# A helical minibinder against ribosomal protein uL11

The target is uL11, a protein of the large ribosomal subunit, here from Flavobacteriales incertae sedis. The site takes in its largely hydrophobic N-terminal segment, some strand residues, and C-terminal helices and loops where isoleucines mix with lysines. The binder is a helical protein of 93 residues.

Target sequence: MIFIKKIIIHFDMNKRILKKIKLQIKGGLANPAPPIGPALGAAGVNIMDFCKKFNSKTEEKKEKLLPVIITIYEDKNFDFIIKQPPISKQLLEICNLEKGSKEPNKIKVGKISWLKIKLIAKNKIIDMNCFNIKSAISMVAGTARSMGIEIF

Starting binder sequence: SGPEEEAEVEMLLNMTDDEFEAIFDNAIAEVNAIAERAVRASSDEDDQEEIRMQARTLKAMLLDFYFRLEEERDARHVAAGGGPGRSARRAAQ

All structures and binding effects described here are predicted by computation rather than measured. Each variant is made from, and compared with, the best design so far, and substitutions always refer to the binder.

## The N-terminal segment and nearby strands

The first variant is L58K, in binder helix 3, where the leucine only grazes target I7. Predicted binding is greatly improved, and L58K is carried forward. The lysine hydrogen-bonds to the backbone of target I7 and H10 and lies against I7, I8 and F11, while binder E8 and E30 gain contacts along the same segment. Lysine probably suits this spot because its hydrocarbon stem can cover nonpolar side chains as its amino group reaches free carbonyls at the end of a helix.

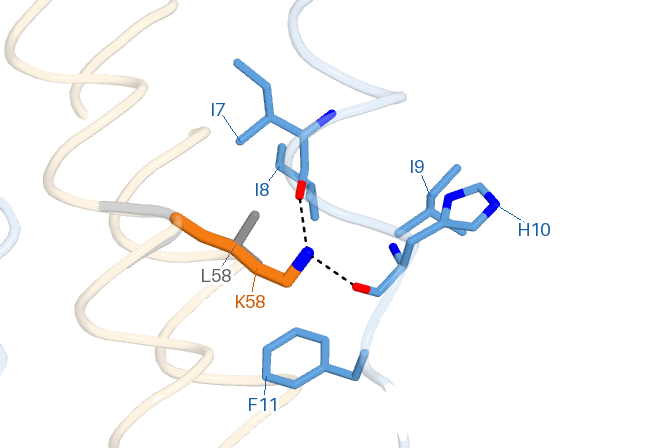
L58K beside target I7, I8, H10 and F11, with the old binder laid onto the new pose, the old side chain gray, the new one orange and target residues blue. In every panel, a dashed line is a polar contact in that particular model; a bond that most other predictions lack is treated as absent in the text.

Next comes E5H/E50Y/D64W. Binder E5 touches target F3, binder E50 meets target K15 and I17 and hydrogen-bonds to Y73, and binder D64 forms a salt bridge with target K122. Predicted binding is sharply reduced, and the complex cannot be modelled reliably. Trading acids for bulky rings near target lysines is a plausible cause, but no single substitution can be blamed.

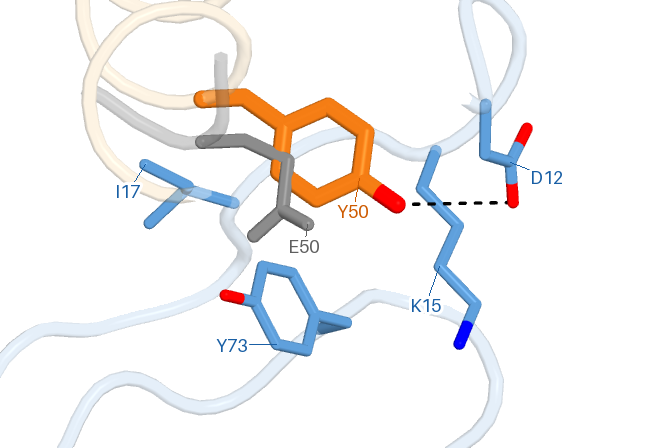
E50Y with target D12, K15, I17 and Y73.

A38L/T57K changes a helix 2 alanine that brushes target M13 and a helix 3 threonine with no lasting target contact. The pair improves predicted binding, and both are kept. Binder L38 rests on target F11, and binder K57 forms a salt bridge with target D79, despite lying near the like charge of target K15. Either the added hydrophobic cover or the new ion pair could account for the gain.

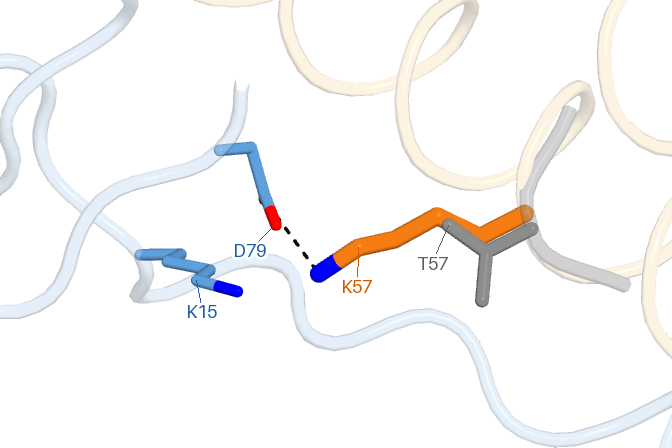
T57K with target K15 and D79.

In I34W/K59Y, the original isoleucine in helix 2 contacts target F11, and the lysine in helix 3 lies against target I126 and hydrogen-bonds to its backbone. Predicted binding is greatly reduced, with no dependable placement of the binder. Tryptophan may crowd target F11, or tyrosine may fail to replace the backbone bond.

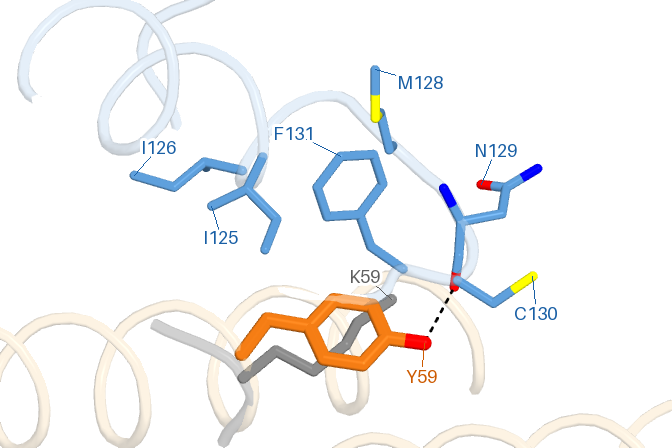
K59Y with target I125, I126, M128, N129 and F131.

## Around target I133 and F11

D25S alters a helix 2 aspartate that touches target N132 and hydrogen-bonds to the backbone of target I133. Predicted binding is reduced. The serine bonds instead to the backbone of target F131, and binder I28, A29 and N32 gain contacts nearby without making up the loss. Target I133 begins a helix, where exposed backbone NH groups probably favor a carboxylate over a short, neutral hydroxyl.

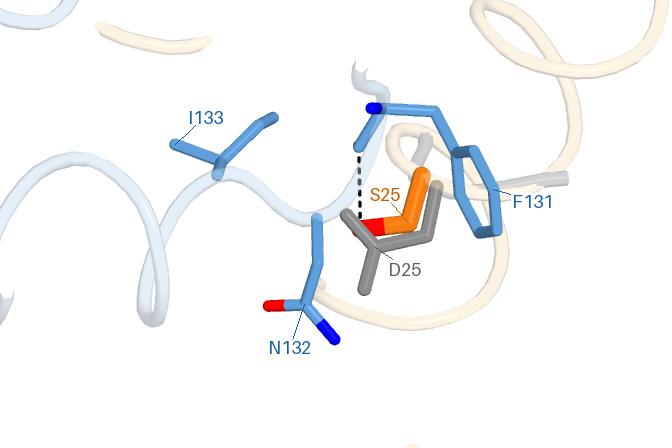
D25S with target F131, N132 and I133.

On helix 3, Q54I replaces a glutamine that lies against target F11 and D12 and bonds to the D12 backbone. Predicted binding is essentially unchanged, and the substitution is not adopted. Isoleucine keeps the contact with target F11 but cannot make the hydrogen bond, and binder E50 shifts from target Y73 to M13. The bond may be worth little, or nonpolar contacts may offset its loss.

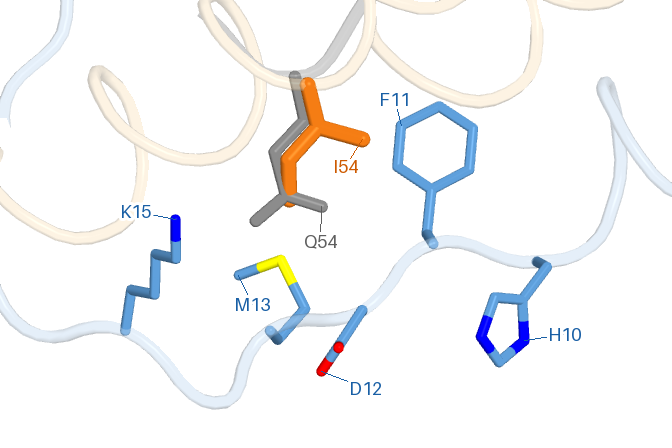
Q54I with target H10, F11, D12 and M13.

D25G removes the side chain that meets target N132 and the I133 backbone. This reduces predicted binding. Glycine makes only a glancing contact with target F131, which binder A29 now also touches. As with serine, the missing carboxylate is the likely cost, and glycine may also loosen helix 2.

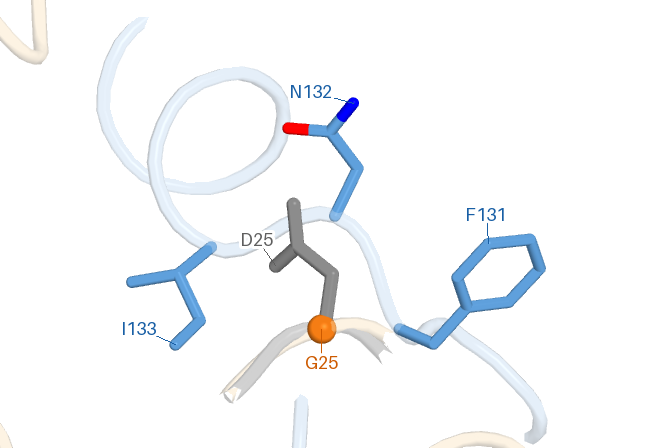
D25G with target F131, N132 and I133.

D25Y/F65A changes that same aspartate along with a helix 3 phenylalanine that sits against target F3 and I4. Here predicted binding is strongly reduced. Tyrosine touches target F131 and N132 without bonding to I133, the alanine makes no stable contact, and binder E8 loses its bond to the backbone of target I4. Two separate parts of the interface seem to suffer, though their shares cannot be told apart.

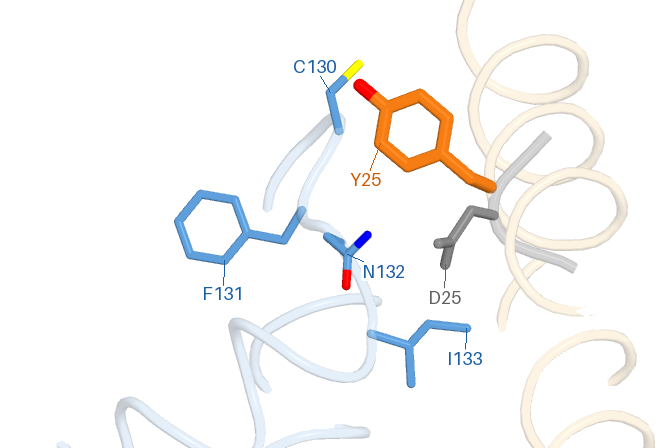
D25Y with target C130, F131, N132 and I133.

F24H acts on a helix 2 phenylalanine in contact with target I4. Predicted binding is greatly reduced, and no trustworthy model of the complex emerges. Since the substitution stands alone, the position clearly matters to the prediction. The smaller, more polar histidine may be a poor partner for target I4, or may disturb the binder's own core.

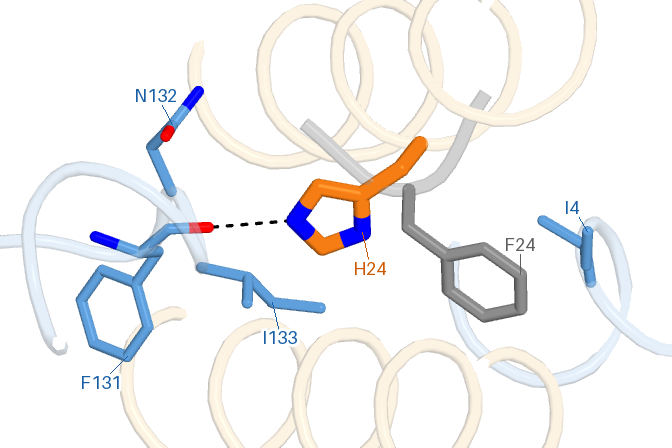
F24H with target I4, F131, N132 and I133.

## The loop at target M13 and the patch at F3

E21D/E50R/A60E involves a helix 2 glutamate touching target K134, a helix 3 glutamate that contacts target K15 and hydrogen-bonds to Y73, and an alanine just within reach of target K122 and I126. Predicted binding is improved, and all three substitutions join the best design so far. Binder R50 hydrogen-bonds to the backbone of target D12, M13 and K15. Binder E60 forms a salt bridge with the target's K57 and leans on target I126, while binder D21 stays on target K134. Arginine is well shaped to gather a loop's carbonyls, but the new salt bridge could matter as much.

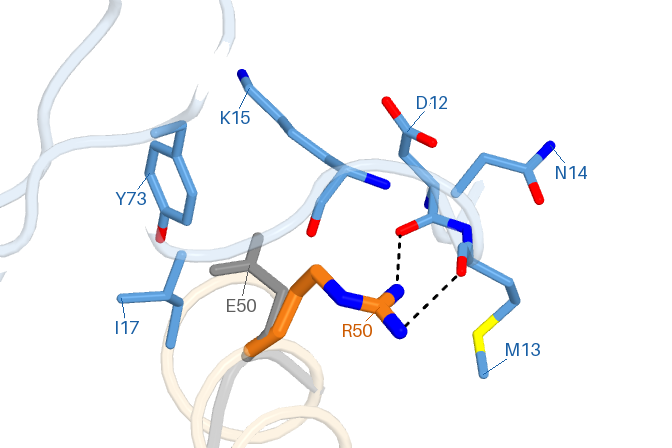
E50R with target D12, M13, K15 and Y73.

M61F exchanges a helix 3 methionine that rests on target I7. The change leaves predicted binding about the same, so methionine stays. The ring reaches target F3 as well as I7, but binder E8 loses its bond to the target I4 backbone, and the two effects may cancel.

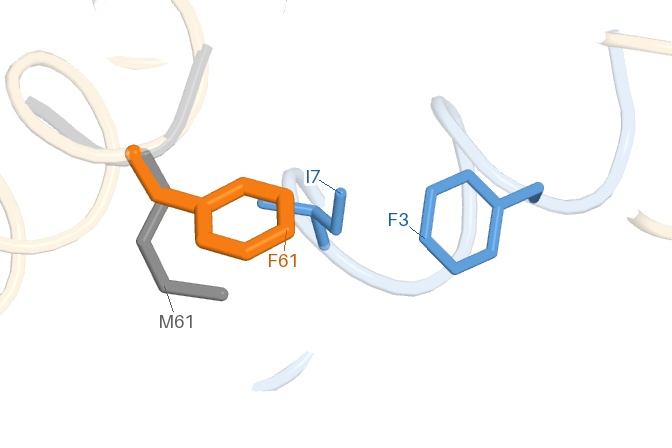
M61F with target F3 and I7.

F65L/S87T alters the phenylalanine on target F3 and I4 and a helix 4 serine that skims target W114 and K118. Predicted binding is reduced. Leucine retains only target F3, and although threonine hydrogen-bonds to target K118, binder R90 moves near that positive charge and loses its bonds to target K134 and S138. The bond from binder E8 to target I4 also goes. Thinner hydrophobic cover or the rearrangement around helix 4 could be responsible.

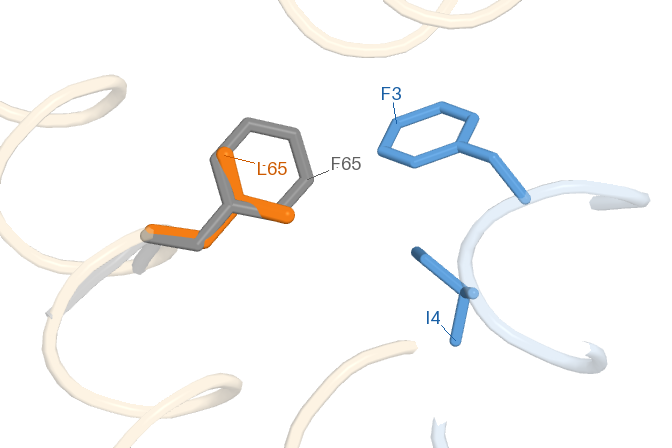
F65L with target F3 and I4.

## The C-terminal helices and their surroundings

In I51E/F65M/A91M, the isoleucine starts out against target F11 and M13, the phenylalanine against target F3 and I4, and the helix 4 alanine against target W114. Together the substitutions reduce predicted binding. Binder M91 extends to target I137 as well as W114, but binder E51 has no persistent contact and M65 scarcely reaches target I4 and I7. Binder I34, A35 and L38 all lose target F11, which suggests that a charge is unwelcome in that hydrophobic cluster, although I51E is not tested alone.

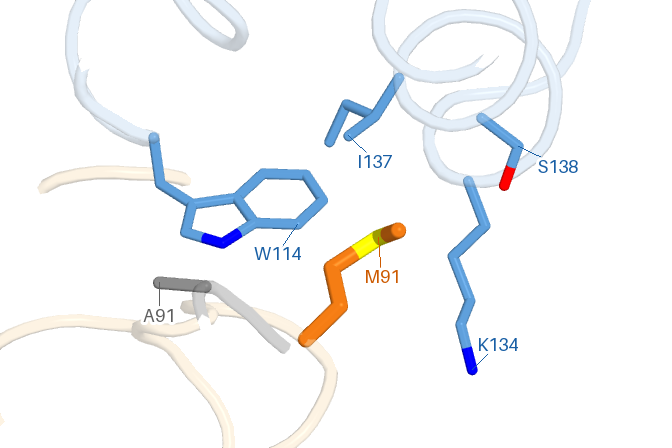
A91M with target W114, K134, I137 and S138, the old binder laid onto the new pose.

D25A/Q54N/R56E replaces the aspartate bonded to the target I133 backbone, the glutamine bonded to the target D12 backbone, and a helix 3 arginine that lies across target I81 and I126 and pairs with D127. Predicted binding is severely reduced, leaving the binder's position uncertain. Losing binder D25 is already unfavorable in the single substitutions, and a glutamate facing target D127 would probably add repulsion.

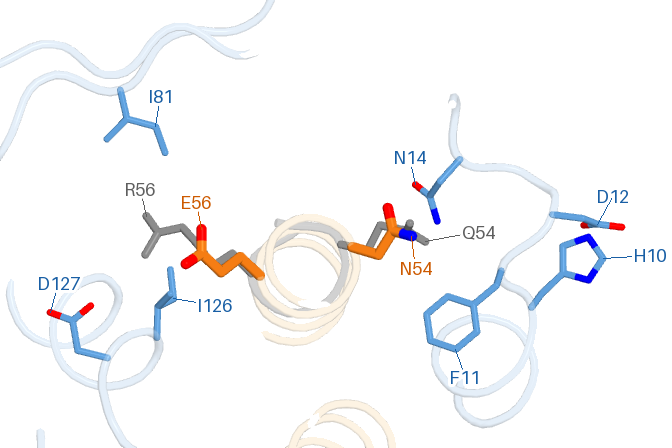
Q54N/R56E with target F11, D12, I81, I126 and D127.

R56I/Y66L changes the same arginine and a helix 3 tyrosine that contacts target I133. The result is a large reduction in predicted binding. Isoleucine keeps target I126 but gives up I81 and the D127 salt bridge, while leucine still meets target I133. Binder A27 and I28 also lose contacts. Both variants at position 56 fit a need for arginine's reach and charge, though neither isolates it.

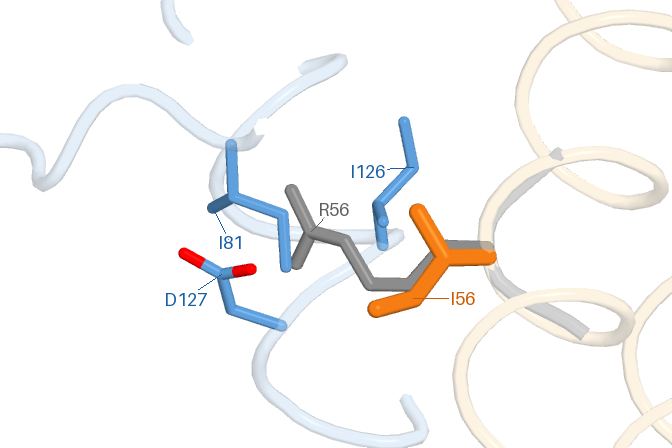
R56I with target I81, I126 and D127.

D21N turns the helix 2 aspartate beside target K134 into its neutral amide. Predicted binding is reduced. The asparagine still touches that lysine and binder E70 gains a salt bridge to it, but binder R90 loses its bonds to target K134 and S138, and binder A91 leaves target W114. A negative charge here may help helix 4 settle near the lysine, though the residue's own contacts do not explain the result.

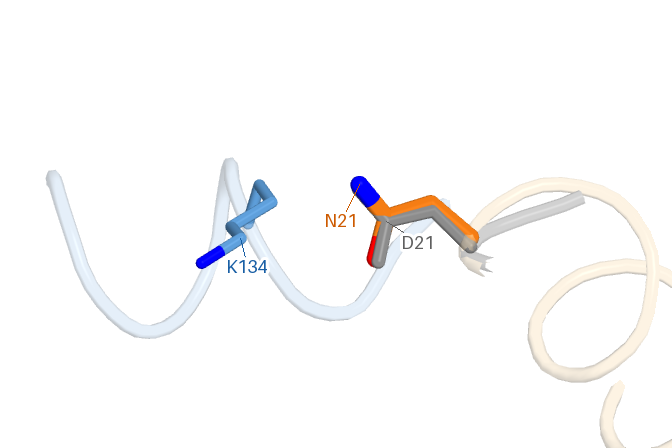
D21N with target K134.

F24L/D64Y/A91E alters the phenylalanine on target I4, the aspartate paired with target K122 and the alanine on target W114. Predicted binding is greatly reduced, and the model is too uncertain to assign new contacts. A smaller side chain at position 24, a broken salt bridge and a charge against tryptophan could each contribute.

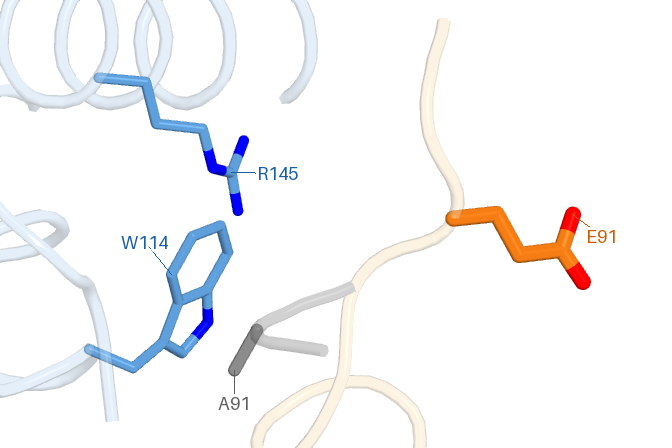
A91E with target W114 and R145, the variant laid onto the earlier design's pose.

## The whole interface

The best design overall carries E21D/A38L/E50R/T57K/L58K/A60E, and its predicted binding is greatly improved over the start, with a confidently modelled interface.

Final binder sequence: SGPEEEAEVEMLLNMTDDEFDAIFDNAIAEVNAIAERLVRASSDEDDQERIRMQARKKKEMLLDFYFRLEEERDARHVAAGGGPGRSARRAAQ

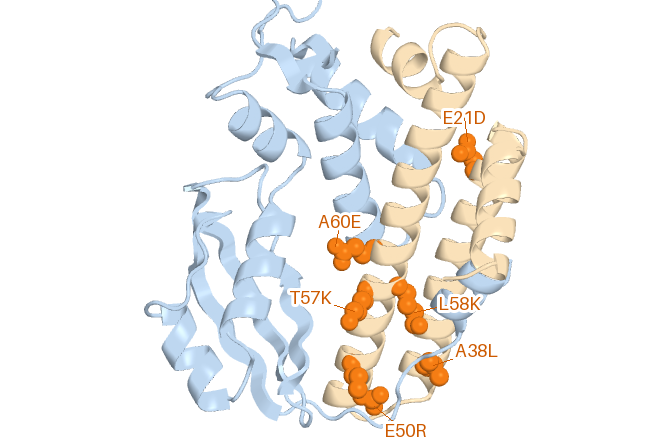
The whole final complex, with the target pale blue, the binder pale orange and the side chains that differ from the start as orange spheres.

The predictions favor a binder that combines hydrophobic cover with side chains that bond to the target's backbone. Single substitutions give the firmest evidence: lysine over leucine at binder position 58 for the backbone of target I7 and H10, aspartate at 25 for the backbone of target I133, phenylalanine over histidine at 24 against target I4, and an acid over an amide at 21 beside target K134.

Combined substitutions lend more tentative support to binder L38 and I51 around target F11, binder F65 on target F3 and I4, and binder R50 along the loop at target M13. They also favor complementary charges along helix 3, with binder R56, K57, E60 and D64 facing target D127, D79, K57 and K122 respectively. Binder positions 54 and 61 accept isoleucine and phenylalanine without a predicted gain. The changes to avoid, by these predictions, are removing the acid at 21 or 25, shrinking the aromatic side chains at 24 or 65, placing an acid in the cluster around target F11, and trading the charged residues at 56, 59 or 64 for hydrophobic or aromatic ones.